Side-chain replacements in a minibinder against an Onygenales kinase domain-containing protein

The target was a protein kinase domain-containing protein from Onygenales.

Target sequence: MSMSTSHATQSKGVLKVGTRLVSQTGALYYIDRVLQRRTEPDLSCVYLATAIRTQDGKKHISKNIYPTEFEYQWGLQAPLASCPGLRVAKDTVPEHLLFTYDFLTEDLLGLARKDGFSYTARKRILRDSLTGLAALHERGILHGDIKPSNIFVDYDLVDGTIKIERAQIGDLEMGSMIPPGVNVRGARL

Starting binder sequence: MESFSEAFSSFISTVFEDEEFDSPEEIVKFLNELFKDDDDDLFSADFVEAFIKEFEELKAEYED

The predicted pose of the binder on its target:
């Protein structure tokens, strides 16, 4: 892994639209939009990125990970890649401290405000999310911030009815590995 | 255990706004009723085992 020099080329700043990224797995992307811009206390931006080698230009989310968290968070998320119900990073761009995720339509907080959020859709979201939670539990991971804005949903509208494609627990950066028998806020795992 | 039950209860209440649970048994009852009409293997055997294991450990703690 090679870093730029510290003066003019050592960019720790917000990536510009059109910036090309080469991931650890060799995938190619370009930055489509800056979705969230945060530079304090450290760079923590979120980008929409478009895959170059896909025929349909499939969209992804690229998220800055703090330098001190990058190795730990990848170690936490990489083993979960096959778990349904969990939103995990699919790839990394270490040069820019980015995790790359599939694009999902919306979070549950936004979805709950829409017409057409049926009983059947609620059951599917619960099922997928419980599957993800069980996977975290099986591995001794405590997610300290499960809430509607951390449930990501992929859905379509069919005649005004929401049809859920999948739901996933995300924002795993709030999770941590908790050894058996260690109390966290007085709770036992 | 209590943290797991609280997380489940809070999450279910988020998806089904009118639900409140005082015990793990109420959560299991709710889930069984909610999914009883879904005919197929809605949950994997591994998931069911993990959930039941958590519930039984919590139940033993309450009976203590």
């Amino acid at each position: 892994m090679s870093m730029s020099t510290s003066h003019a080329t050592q960019s720790k700043g917000v990536l510009k639209v059109g910036t090309r990224l080469v991931s650890q797995t060799g995938a190619l992307y370009y930055i489509d939009r800056v979705l969230q811009r945060r530079t304090e206390p450290d760079l923590s931006c979120v980008y929409l990125a478009t895959a170059i080698r896909t025929q349909d230009g499939k969209k992804h989310i690229s998220k800055n990970i703090y330098p001190t968290e990058f190795e730990y968070q990848w170690g936490l998320q990489a083993p979960l890649a096959s778990c349904p119900g969990l939103r995990v990073a699919k790839d990394t761009v270490p040069e820019h401290l980015l995790f790359t995720y599939d694009f999902l339509t919306e979070d549950l907080l936004g979805l709950a405000r829409k017409d057409g959020f049926s009983y059947t859709a609620r059951k599917r979201i619960l099922r997928d999310s419980l599957t993800g939670l069980a996977a975290l539990h099986e591995r001794g991971i405590l997610h300290g911030d499960i809430k509607p804005s951390n449930i990501f949903v992929d859905y379509d509208l069919v005649d005004g009815t929401i049809k859920i494609e999948r739901a996933q627990i995300g924002d795993l950066e709030m999770g941590s590995m908790i050894p058996p028998g260690v109390n966290v806020r007085g709770a036992r795992l | 255990m209590e943290s797991f039950s609280e997380a489940f209860s809070s999450f279910i209440s988020t998806v089904f706004e009118d639900e409140e649970f005082d015990s793990p048994e109420e959560i299991v009852k709710f889930l069984n009723e909610l999914f009883k009409d879904d005919d197929d293997d809605l949950f994997s055997a591994d998931f069911v085992e993990a959930f039941i294991k958590e519930f039984e450990e919590l139940k033993a703690e309450y009976e203590d």

All structures and binding outcomes described here were computed from modelled interfaces rather than measured.

The first round made M1D+S3F in the binder's N-terminal loop. The starting design had no reliable placement on the target, so neither original residue had assignable contacts. Taken together, the replacements appeared neutral for predicted binding. The placement remained uncertain, and the starting design stayed the current lead.

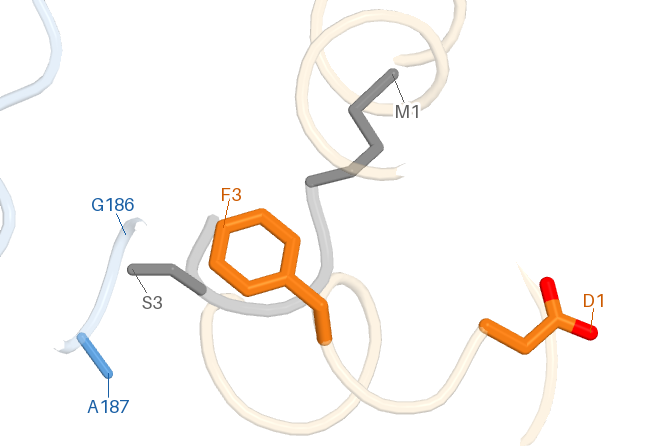
M1D+S3F near target G186 and A187, with the old binder laid onto the new pose, old side chains in gray, new ones in orange and target residues in blue. These views use one predicted model apiece and draw its polar contacts as dashes; the text goes by what most predictions agree on, which may be fewer bonds.

Round two tried T14Q in the binder's first helix, where the threonine's contacts were likewise unknown. Introduced into this binder, it was a neutral change for predicted binding and was not kept. The glutamine lay against target P148, apparently to little benefit.

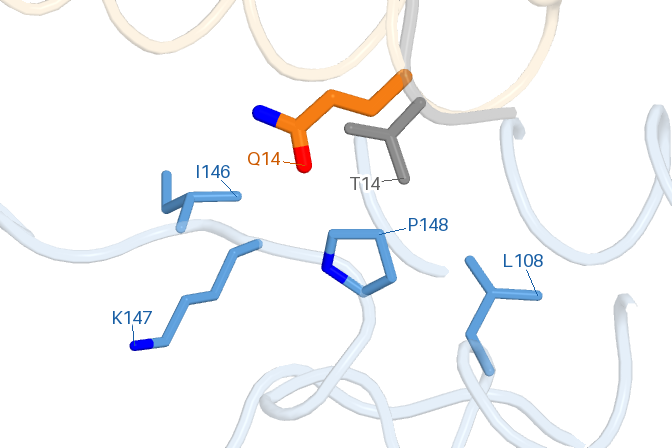
T14Q with target L108, I146, K147 and P148.

Round three made D37E+E54D, in a binder loop and the third helix respectively, neither with known contacts. The pair was predicted to improve binding greatly, and the variant became the current lead. In the now defined complex, binder D54 rested against target H137, while binder E37 had no consistent partner. Both replacements preserved charge, so side-chain length or local backbone preference may have mattered, but neither could be credited separately.

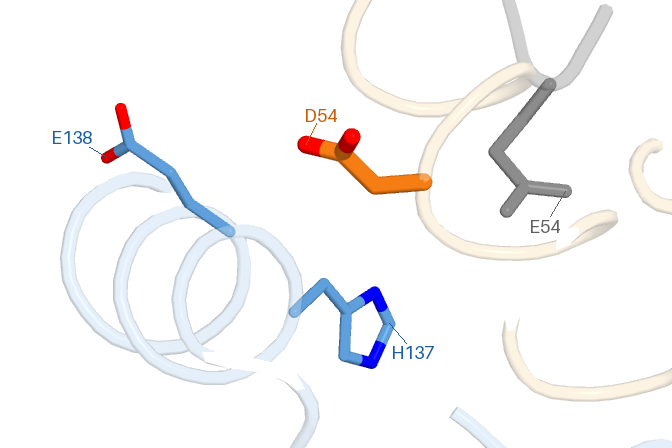
E54D with target H137 and E138, the old binder laid onto the new pose.

In round four, L42Y altered a binder loop leucine that lay against target R127. Following this replacement, the binder was expected to bind far more weakly, and leucine was retained. The tyrosine still met R127, but binder T14 lost target I146, while binder V15 gained packing and a backbone hydrogen bond with target R122. The larger ring may have disturbed the seating of the first helix.

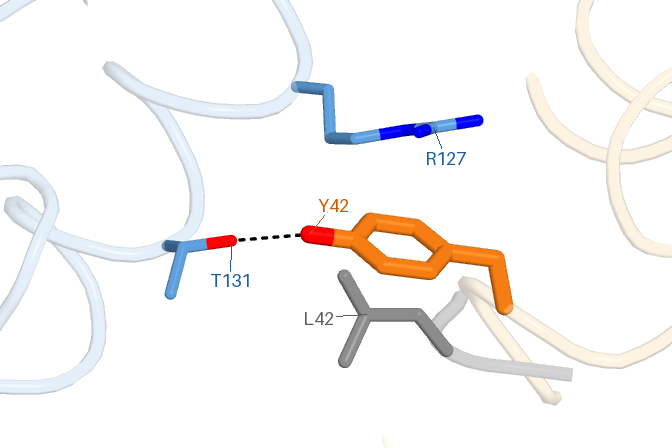
L42Y with target R127 and T131.

Round five made S3E+V15A. Binder S3 only grazed target A187, whereas V15, in the first helix, sat against target L126. Together, the replacements appeared to disfavor modelled binding strongly and were dropped. The variant could not be placed reliably. Alanine may have left a hydrophobic gap, although the added charge could also have contributed.

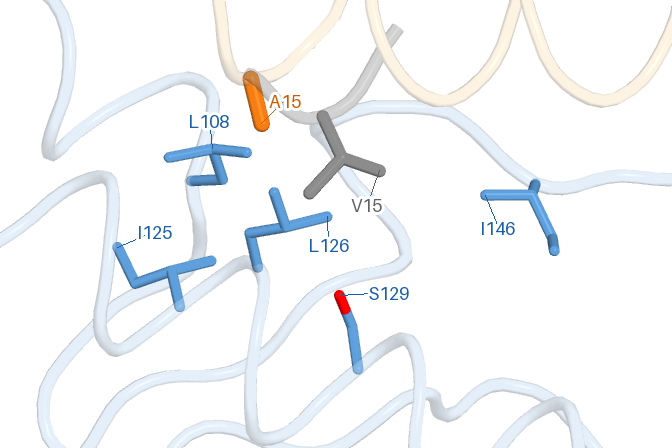
V15A laid onto the earlier design's pose, with target L108, I125, L126, S129 and I146.

Round six tested S10K at a first-helix position with no consistent target contact. In this binder it was a setback for predicted binding and was not adopted. The lysine reached target A187 and binder V15 gained target R122 and I125, but binder T14 lost target I146 and binder Y62 lost its hydrogen bond to the backbone of target G140. The gains seemingly did not repay the losses.

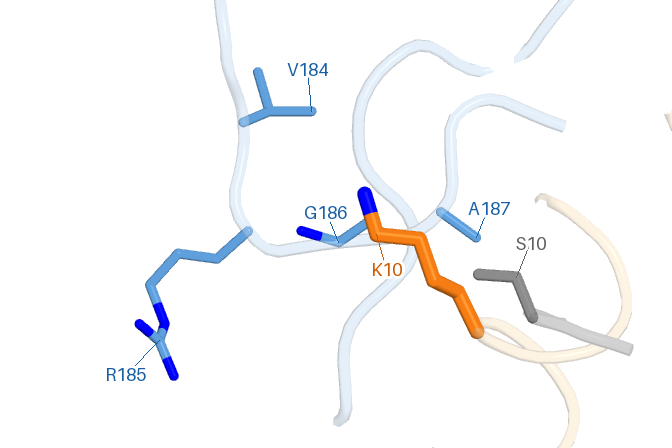
S10K with target V184, R185, G186 and A187.

Round seven made F8I+V15A in the first helix, where F8 touched target L130 and L189 and V15 touched target L126. The pair appeared to impair predicted binding severely and was discarded. No dependable pose remained. Shrinking both side chains probably removed hydrophobic packing, though their effects could not be separated.

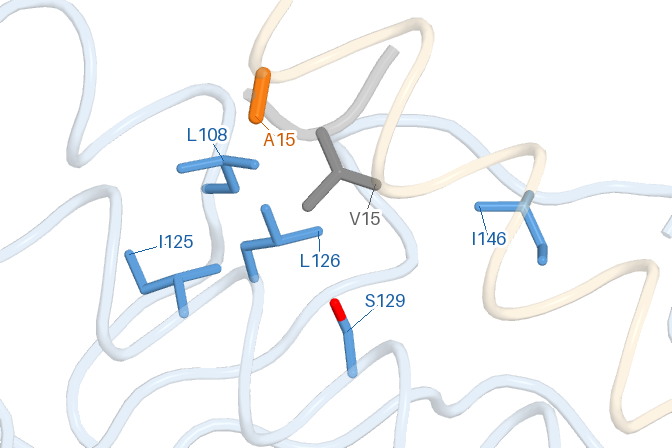
V15A with target L108, I125, L126, S129 and I146, the variant superimposed on the earlier design's pose.

Round eight combined S3E+S10K, changing the binder serine that brushed target A187 and the one without a steady partner. Following these replacements, binding was predicted to be much weaker, and the current lead stood. Neither new residue held a target contact. Binder I12 and T14 lost target L126 and I146 respectively, while binder V15 gained target R122. Since S10K alone had cost less, S3E seemed harmful at least in this pairing.

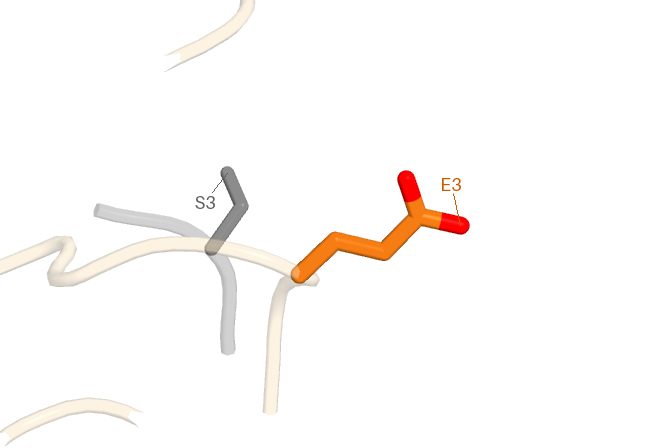
S3E with the old binder laid onto the new pose and no target residue near enough to draw.

Round nine made T14S+V15A. Binder T14 lay against target loop residues I146, K147 and P148, and its neighbor V15 against target L126. Taken as a pair, the replacements strongly disfavored computed binding and were rejected. The binder had no reliable placement, as in every variant carrying V15A. This implicated the loss of valine's bulk, although V15A was never tested alone and T14S also removed a methyl group.

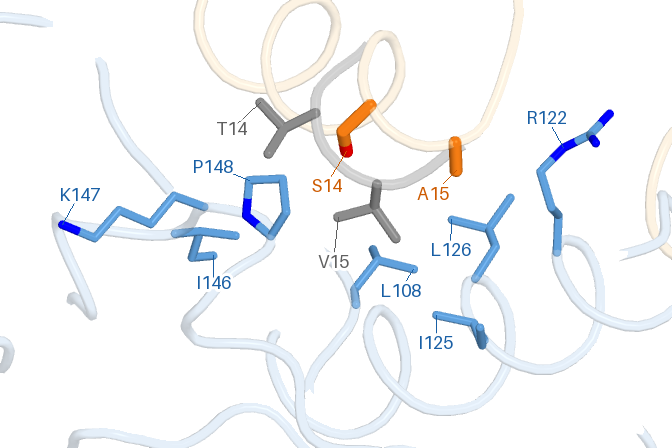
T14S+V15A laid onto the earlier design's pose, with target L108, R122, I125, L126, I146, K147 and P148.

In round ten, F11N replaced a first-helix ring that contacted target L126, S129, L130, L133, I146 and L189. Introduced into the current lead, it was a large setback for predicted binding and was not kept. The complex lost its defined pose, plausibly because a small polar amide could not fill this largely hydrophobic site.

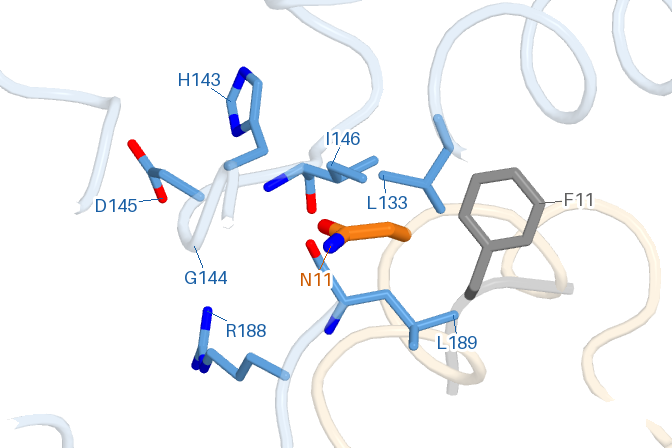
F11N laid onto the earlier design's pose, with target L133, H143, G144, D145, I146, R188 and L189.

Round eleven tried K29Q in the binder's second helix, where the lysine had no steady target partner. The replacement appeared to impair modelled binding greatly, so lysine stayed. Glutamine had no partner either, yet binder T14 lost target I146, binder L58 lost target L142, and binder Y62 lost its hydrogen bond to target G140. Binder V15 again gained target R122. Contacts at the replaced position did not explain the result.

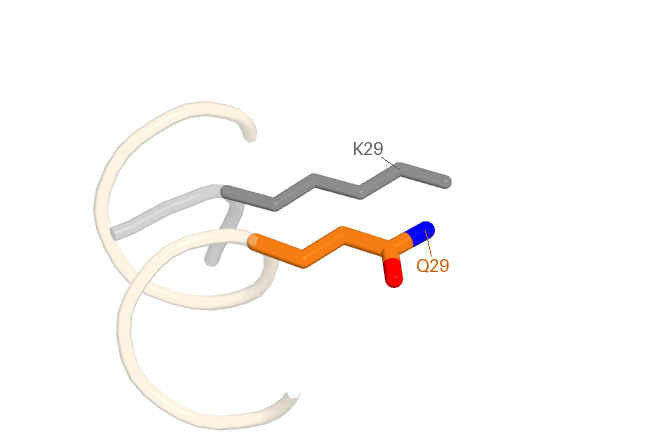
K29Q, with no target residue close enough to draw.

Round twelve made L34V in the second helix. The leucine touched target Y119 and K123 and formed a backbone hydrogen bond to the latter. Following L34V, the binder was predicted to bind more strongly, and the variant became the current lead. Valine kept the packing and hydrogen bond with K123 but gave up Y119, and binder F11 lost target L126. The smaller side chain may have fitted more comfortably, though the contacts alone did not explain the gain.

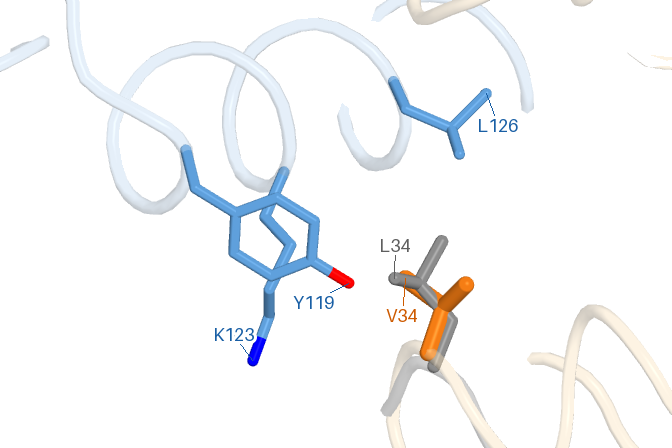
L34V with target Y119, K123 and L126.

Round thirteen tested D18L at a binder loop position without consistent target contacts. Taken on its own, it appeared to disfavor predicted binding strongly and was set aside. Leucine found no partner and the pose shifted. Binder F11 moved from target L130 and L133 to L108 and I151, binder A7 lost target L189, and binder V15 hydrogen-bonded to target R122. The aspartate may have supported the loop's shape or complemented the target's basic residues from a distance.

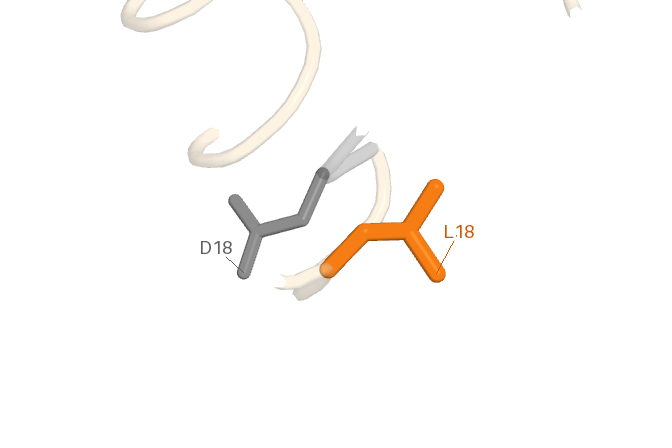
D18L, with no target residue within drawing range.

Round fourteen made F21D, at another binder loop residue with no steady target contact. In this binder it was a major setback for computed binding and was dropped. No reliable pose was found. Interface contacts offered no explanation, but the ring may have stabilized the binder's own fold.

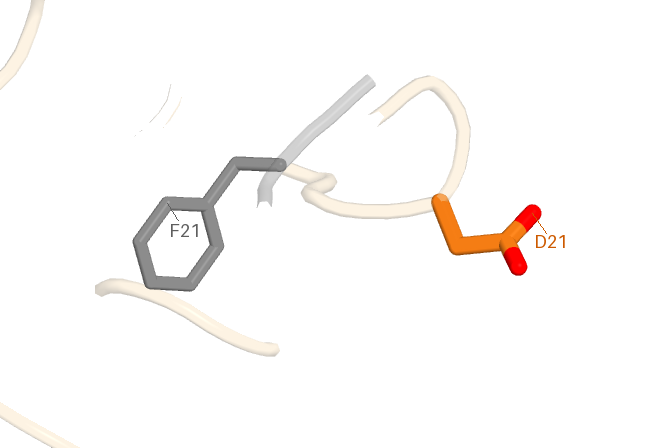
F21D laid onto the earlier design's pose, with no target residue near enough to show.

In round fifteen, F11V replaced the ring that now contacted target S129, L130, L133, I146 and L189. It was predicted to impair binding severely, and phenylalanine was retained. Valine only skimmed target L126, S129 and I146. In a shifted pose, binder F8 gained target L133 and binder V15 gained target R122, while binder A7, I12 and T14 lost packing. Together with F11N, this suggested that the site needed bulk as well as hydrophobicity.

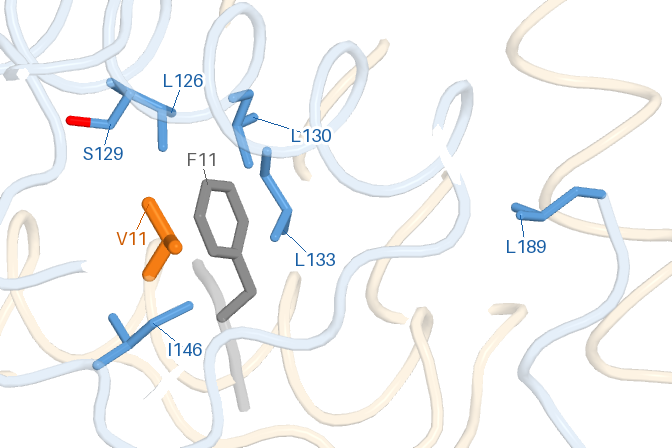
F11V with target L126, S129, L130, L133, I146 and L189.

Round seventeen combined S3E+F11V, changing the serine that grazed target A187 and the same ring between target L130, L133, I146 and L189. Following these replacements, the binder was expected to bind far more weakly, and neither was kept. The glutamate had no steady partner, and the valine lay against target K147 and I151. Binder F4 and F8 gained target L133, but binder A7 lost target L189, and binder T14 traded target I146 and K147 for L108. Given the result for F11V alone, losing the ring was probably sufficient cause.

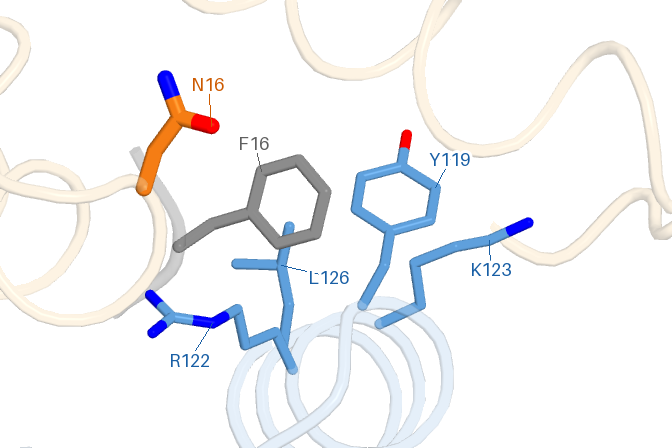
F16N with target Y119, R122, K123 and L126.



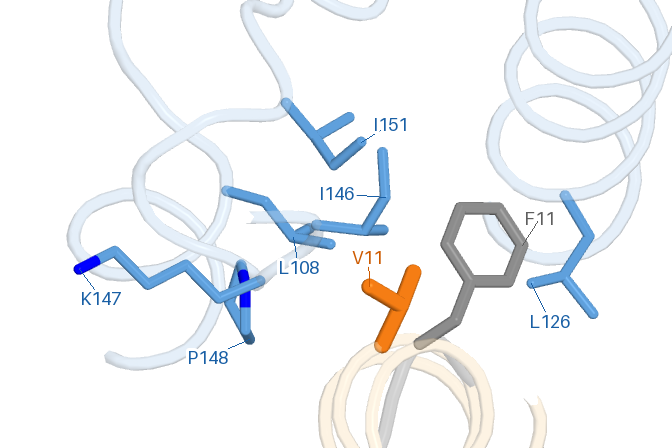
F11V with target L108, L126, I146, K147, P148 and I151, the old binder laid onto the new pose.

The intervening sixteenth round had tested F16N, at a first-helix residue that lay against target Y119, R122, K123 and L126 and formed a backbone hydrogen bond to R122. Taken on its own, it strongly disfavored predicted binding and was discarded. The binder could no longer be placed reliably, probably because asparagine could not cover the nonpolar parts of those side chains.

The best design overall carried L34V+D37E+E54D and was predicted to bind far better than the start, through a confidently modelled interface.

Final binder sequence: MESFSEAFSSFISTVFEDEEFDSPEEIVKFLNEVFKEDDDDLFSADFVEAFIKDFEELKAEYED

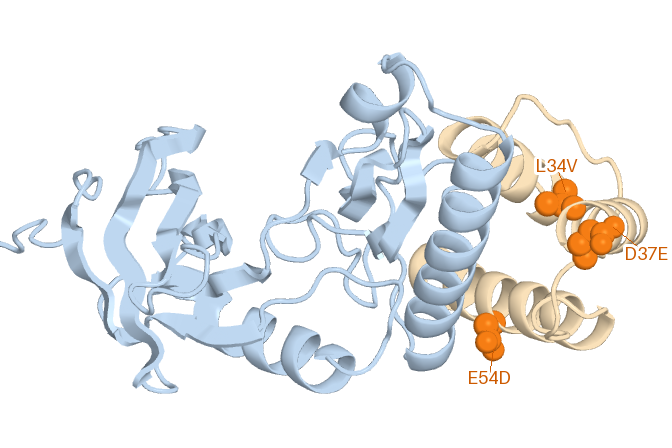
The whole final complex, with the target in pale blue, the binder in pale orange and the side chains that differ from the start as orange spheres.

The predictions favored a binder that laid large hydrophobic side chains across target L126, L130, L133, I146 and L189. The first helix was central, with phenylalanine preferred at binder positions 11 and 16 and, on less direct evidence, the bulk of F8, T14 and V15 preserved. Valine was favored over leucine at position 34, beside target K123, and leucine over tyrosine at position 42, beside target R127. Binder D38 and D40 formed modelled salt bridges with those basic residues, and binder F51, F55, L58 and Y62 extended the interface around target H137 and neighboring loops, though none of these was varied. Binder E37 and D54 were favored as a pair. The predictions argued against shrinking the first helix's hydrophobic residues, adding the charges tried at positions 3 and 10, or assuming that binder D18, F21 and K29 were free to change because they lacked target contacts.